User: The target is a YfiR family protein from Bacteroidota: MTLKNKYIILLLYLLFANALQAQVSEYNHKAAFIERFTRFIEWPNSIERDTFKLAVIGKTPLKATLSELFIDLKIKGHNVELIYTNNLNDLTKVNLIFISKSEKKRINEILAFTDKYPILTIGDSKGFCDKGVHINMYVDDNYIRYEINQDAIEKSDLKVSSQLLSSAKIIKSND

The starting nanobody, numbered sequentially along its chain, is: QVQLQESGGGLVQAGGSLRLSCAASGNPFGILAMGWYRQAPGKEREFVAAILVGFDTNYADSVKGRFTISRDNAKNTVYLQMNSLKPEDTAVYYCASLLVRYWGQGTQVTVSS

Co-folded model of the target and the binder:
């Protein structure tokens, strides 16, 4: 192996490591935002069980970061149970669902189910709030920002704090 | 890579106070969720407190009302103010990055009666 080849391999390694770190940083931020959003939402029923149930549907790097974050952290004073599923029947008792962009083709089916229950819906794919997802995260100028469909949140019997709304882009559902 | 440097441990009388500090540097994703763990001799490491970059806090039940976690984002430093200390708070206290599951070397806190 020549010295030139050693430098090329090192450069490729550094570029790969930098790109991997940027992706991990994005999903770490998104996990932190999900926890933060829960502080500004009130569910209509007192939580009578000992866990807060957070479901993830679809394929996303966010599963790993949520698992690490909620080993020890609580939501609304409750331990967090993470539910990774593609089966809508598993979602009738959950408090929050994250909907991956991989589920874009199923979004109307998912929302037709979740709209029957006081479930906070969060996504990170363009157009999700237009379809009725409650909160959608996106990257703008290297920062995580979010859209809120306020009408959709209120139809699901959730209450949203004015503090959360004041920093959001407000989206109306498409017909 | 996250680098964590704890300081502020020591010997203190029961009922006293200590303030621990943790300076964090390196990888910015490692500072999003910072916290403290502790390990008493012969026991497993246990969660004490966490603070996210947005200043949201989480506490173990055993320290609620006595310990306060805070952060200075400009300095990338996390603090643990420990008040009303008890002998059962005696442990090595570790600063931690919760999202990458990385711990510092620890600082000893000893609470005498």

All structures and binding effects here are computed, not measured. What does A33I in the binder's CDR1 do?

Advisor: Predicted binding is about the same, so the starting design stays as the baseline. That design has no reliable placement on the target. With the larger Ile33, contacts appear with target Ala32 and Leu69, but they bring no clear advantage.

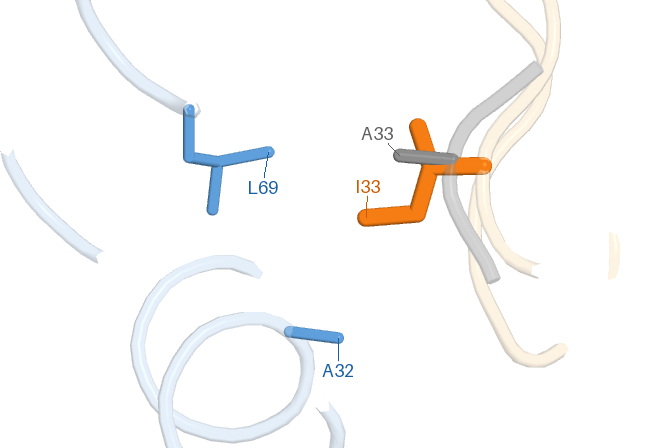
A33I beside target Ala32 and Leu69, with the old side chain gray, the new one orange and target residues blue. Dashes in these pictures mark polar contacts in a single prediction; some don't hold up in repeat predictions, and the text doesn't count them.

User: What about L99Y in CDR3?

Advisor: The calculation disfavors it. The binder's position is uncertain with either leucine or the bulkier tyrosine, so contacts cannot explain why.

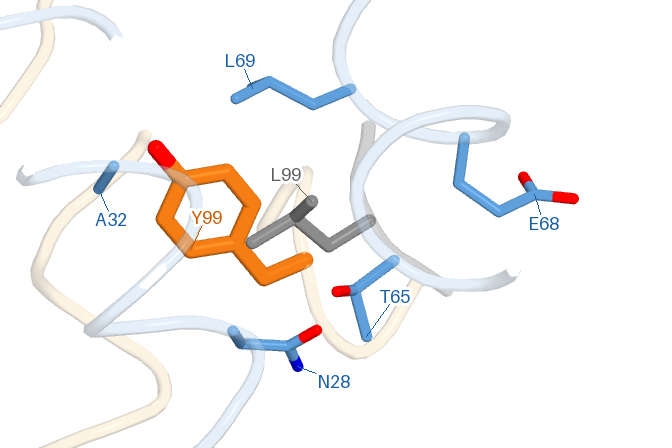
L99Y near target Asn28, Thr65 and Leu69.

User: And N27D in CDR1?

Advisor: This variant is less likely to bind, by the model. It adds a negative charge, but neither version docks convincingly enough to reveal a cause.

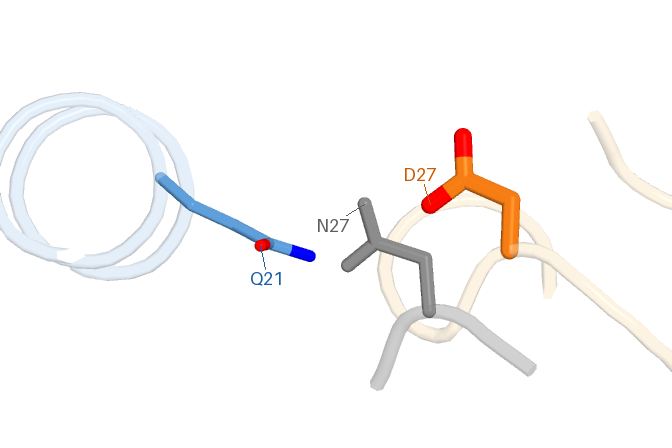
N27D near target Gln21.

User: How does D56G in CDR2 fare?

Advisor: It is predicted to impair binding. Glycine removes a carboxylate and may loosen the loop, though both structures are too uncertain to confirm either as the reason.

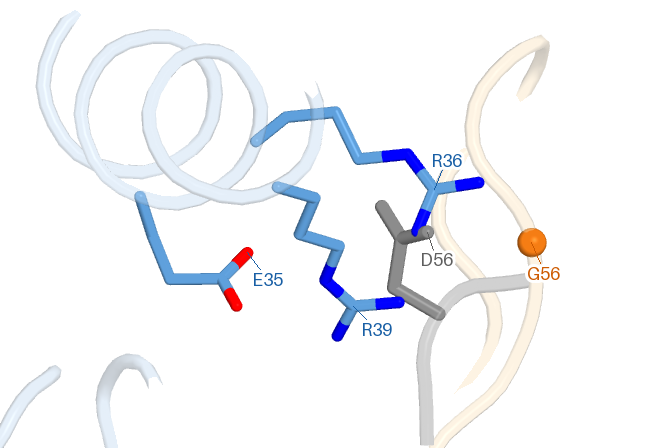
D56G with target Glu35, Arg36 and Arg39.

User: What happens with F29S in CDR1?

Advisor: The modelled interface improves, and this becomes the baseline. The previously unsettled binder now has a defined position, with Ser29 resting against target Asn28 and hydrogen bonding to it. A small hydroxyl side chain probably suits this polar spot on the helix better than a large aromatic ring.

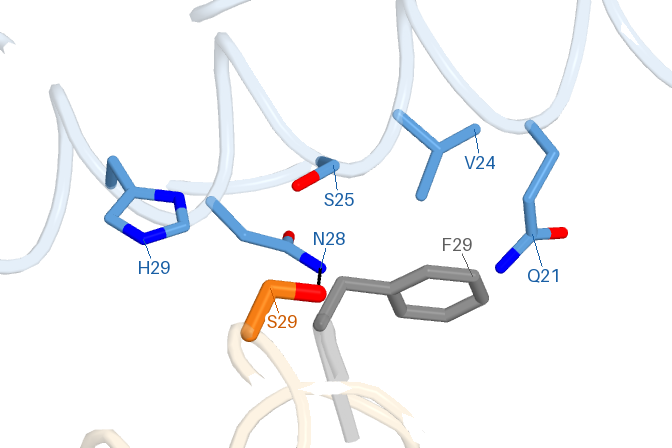
F29S near target Ser25, Asn28 and His29.

User: What does N27R in CDR1 do on that baseline?

Advisor: The prediction hardly moves, and the swap is dropped. Arginine, like asparagine, only grazes target Gln21. Binder Leu52 gains contact with target Leu73, without evident benefit.

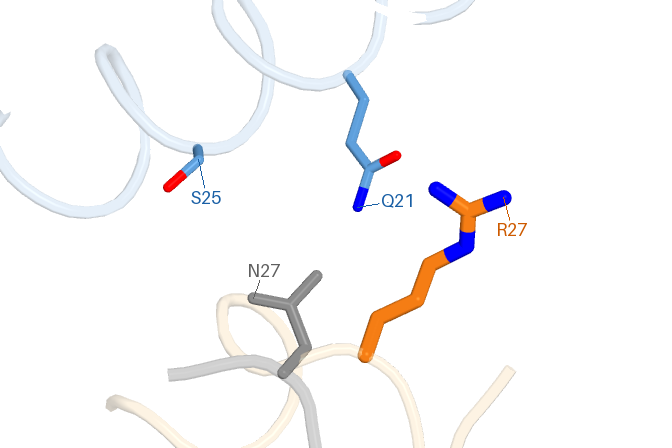
N27R with target Gln21 and Ser25.

User: And L98E in CDR3?

Advisor: The model makes binding far less likely. Leu98 lies against target Leu73, whereas the glutamate variant has no dependable docking position. Putting a charge against that hydrophobic side chain is probably costly.

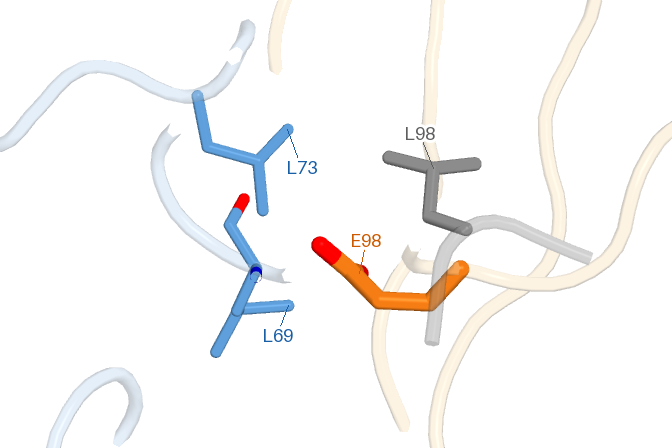
L98E laid onto the earlier design's pose, near target Leu69 and Leu73.

User: What about L52N in CDR2?

Advisor: It is strongly disfavored by the calculation. Leu52 sits against target Glu35, and with asparagine the whole binding arrangement becomes uncertain. Leucine may cover the glutamate's nonpolar stem in a way that a small polar amide cannot.

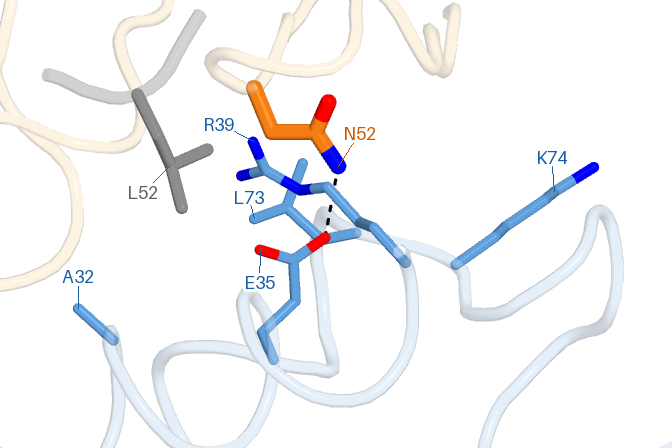
L52N among target Ala32, Glu35 and Leu73.

User: How does L99Y fare with Ser29 present?

Advisor: The modelled interface deteriorates again. In this baseline, Leu99 nestles against target Asn28 and Leu69, but with tyrosine the binder no longer settles clearly. The rigid ring may be too large for that space.

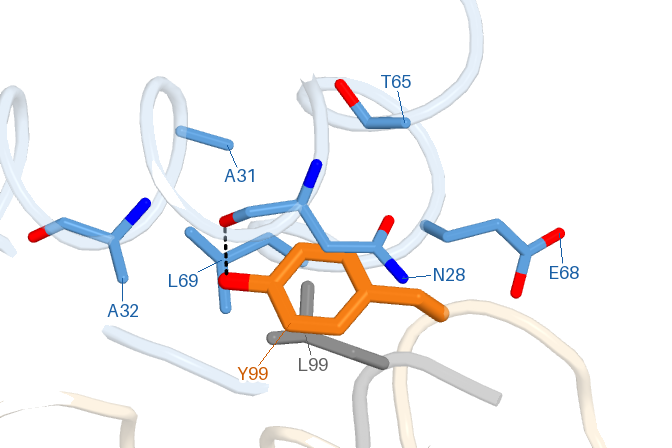
L99Y among target Asn28, Ala32 and Leu69.

User: And V100L, next along CDR3?

Advisor: Predicted binding is essentially unchanged, so valine stays. Val100 has no consistent partner, and the longer leucine merely brushes target Asn28, suggesting a peripheral position.

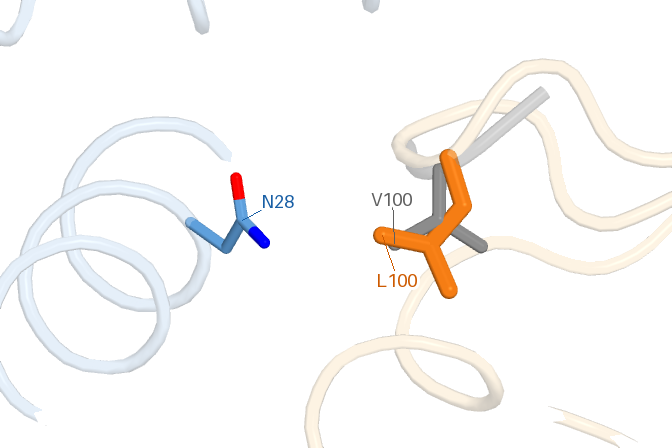
V100L beside target Asn28.

User: What does the trial of D56Y in CDR2 show?

Advisor: The swap is predicted to impair binding. Asp56 forms a salt bridge with target Arg36 and leans on Arg39, despite lying near the target's like-charged Glu35. Tyrosine lies against target Arg36, Arg39 and Phe40 but gives up the salt bridge. Since glycine is also disfavored here, the negative charge seems to matter more than added surface.

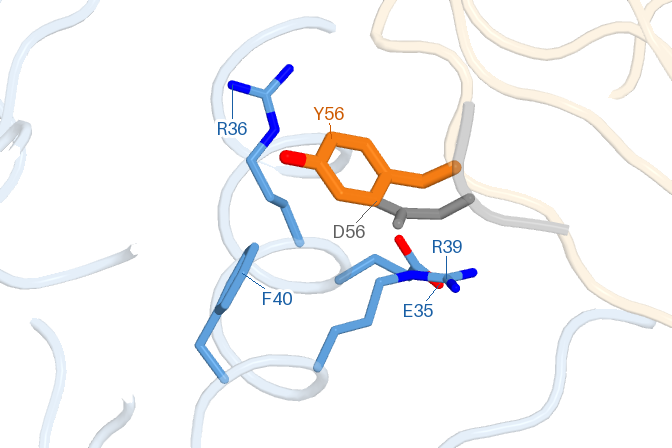
D56Y with target Glu35, Arg36, Arg39 and Phe40.

User: What about A50S in CDR2?

Advisor: Binding becomes much less likely, by the model. Ala50 makes only light contact with target Leu73, yet serine leaves the binder without a credible placement. A hydroxyl may be poorly tolerated beside that leucine, although so faint a contact hardly explains the size of the effect.

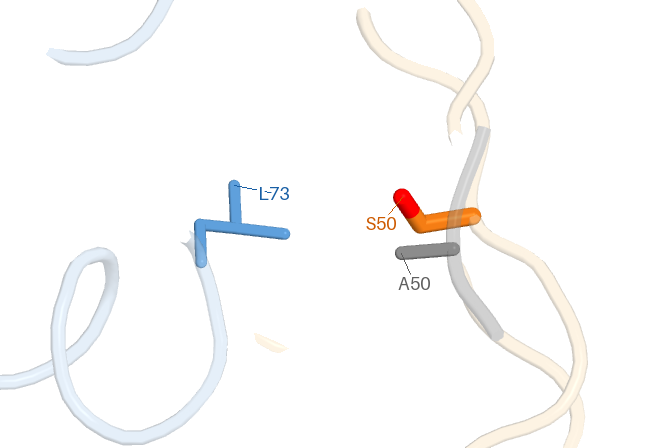
A50S beside target Leu73.

User: What does A33I do on the F29S baseline?

Advisor: Here the calculation favors it, and it is carried forward. Ala33 skims target Leu69, while Ile33 lightly reaches target Ala32 as well. Elsewhere, binder Leu52 meets target Leu73, binder Leu99 meets target Thr65, and the backbone of binder Val53 hydrogen bonds to target Arg36. Binder Arg101 loses its salt bridge to target Asp72.

The same swap is neutral in the starting design, so the extra hydrophobic bulk may help only once Ser29 is in place.

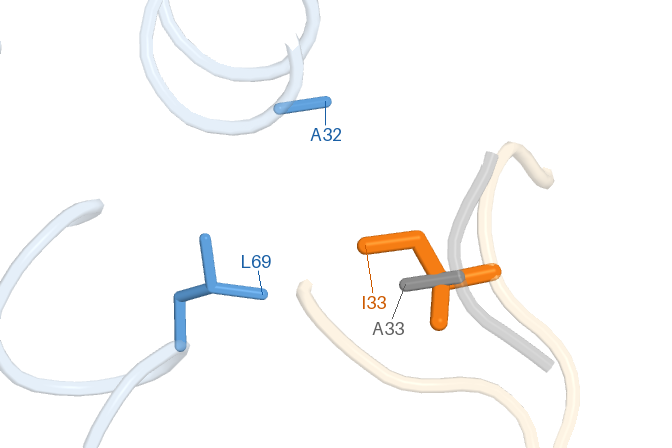
A33I with target Ala32 and Leu69.

User: And L52Q in CDR2?

Advisor: The modelled interface deteriorates. Glutamine trades leucine's packing against target Glu35 and Leu73 for a hydrogen bond to that glutamate. Binder Val53 also loses its backbone bond to target Arg36, and binder Asp56 loses a salt bridge to target Arg39. With both amides disfavored, this position appears to prefer a hydrophobic side chain.

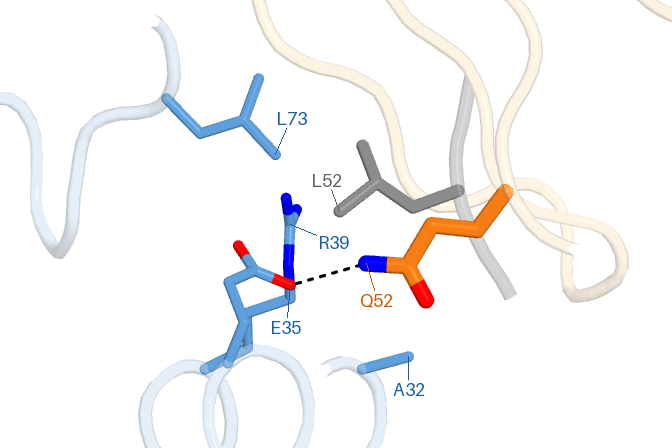
L52Q near target Glu35, Arg39 and Leu73.

User: How does N58Q in CDR2 turn out?

Advisor: This design is more likely to bind, by the model, and becomes the baseline. Gln58 keeps asparagine's hydrogen bond to the backbone of target Lys74, though not its packing against target Leu73. Binder Ser29 gains contact with target Ser25 and Asn28, including a hydrogen bond to the latter.

Binder Asp56 is no longer close to target Glu35, which may ease repulsion, but binder Leu52 also loses that glutamate, and binder Val53 loses its backbone bond to target Arg36. The benefit may come from the longer side chain letting the whole binder reseat.

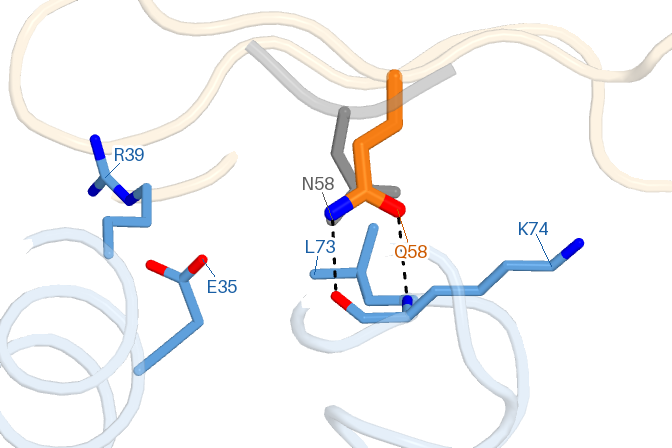
N58Q among target Glu35, Arg39, Leu73 and Lys74.

User: What about G54E in the same loop?

Advisor: It is predicted to improve binding and joins the baseline. Gly54 has no lasting contact, whereas Glu54 lies along target Arg36. The opposite charges plausibly help, although no salt bridge is modelled. Binder Val53 now presses against target Ala32 and Arg36 while losing a backbone hydrogen bond to target Arg39, and binder Leu52 shifts from target Leu73 to Glu35.

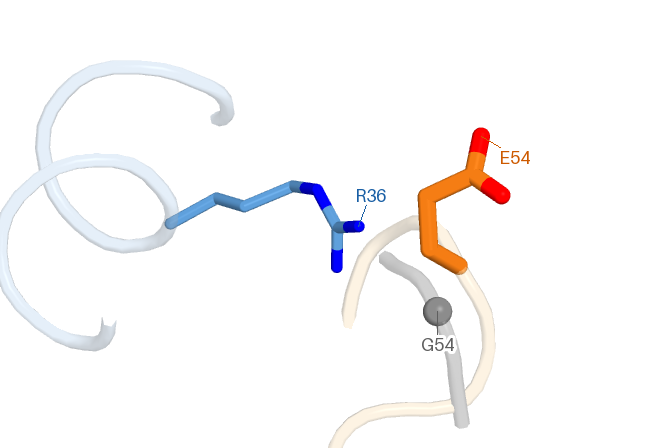
G54E beside target Arg36.

User: And E54Q at that position?

Advisor: The calculation has no clear preference, so Glu54 stays. Glutamine rests on target Arg36 just as glutamate does, while binder Asn27 gains a hydrogen bond to target Gln21 and binder Leu52 regains target Leu73. This suggests that the advantage over glycine owes more to having a side chain against the arginine than to charge.

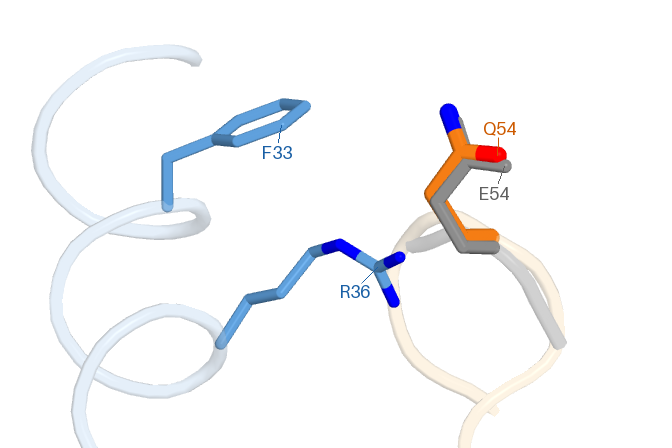
E54Q with target Phe33 and Arg36.

User: Which design is best overall?

Advisor: The F29S/A33I/G54E/N58Q variant has a confidently modelled interface and is predicted to be far more likely to bind than the start. Its sequence is: QVQLQESGGGLVQAGGSLRLSCAASGNPSGILIMGWYRQAPGKEREFVAAILVEFDTQYADSVKGRFTISRDNAKNTVYLQMNSLKPEDTAVYYCASLLVRYWGQGTQVTVSS

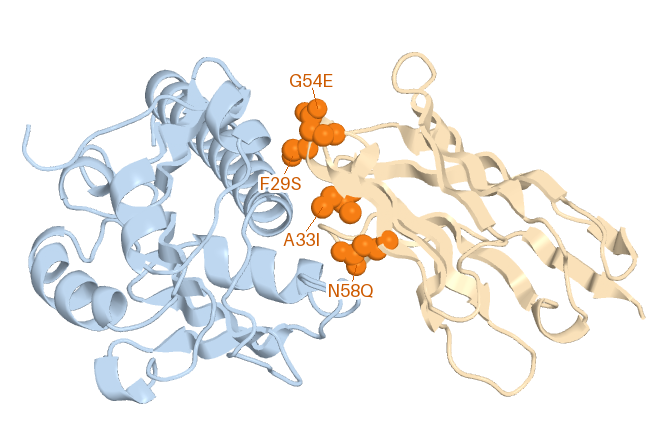
The whole final complex, with the target pale blue, the binder pale orange and side chains that differ from the start as orange spheres.

User: What does this target want from a binder?

Advisor: The predictions favor hydrophobic cover over target Ala32, Leu69 and Leu73, supplied by binder Ile33, Val53, Leu98, Leu99 and framework Phe47. They also favor keeping binder Ala50 and Leu52 nonpolar.

Polar partners complete the modelled site. The binder's small Ser29 hydrogen bonds to target Asn28. Its acidic Asp56 pairs with target Arg36 and Arg39, and either glutamate or glutamine at binder position 54 lies along the first of those arginines. In the final model, binder Gln58 hydrogen bonds to target Glu35 and the Lys74 backbone. Binder Tyr37 hydrogen bonds to target Asp72, and binder Arg101 forms salt bridges with target Glu68 and Asp72, though no trial tests those two binder positions.

The predictions argue most strongly against glutamate at binder position 98, serine at 50 and asparagine at 52. They also disfavor glutamine at 52, an aromatic ring at 29 or 99, aspartate at 27, and removing the acid at 56.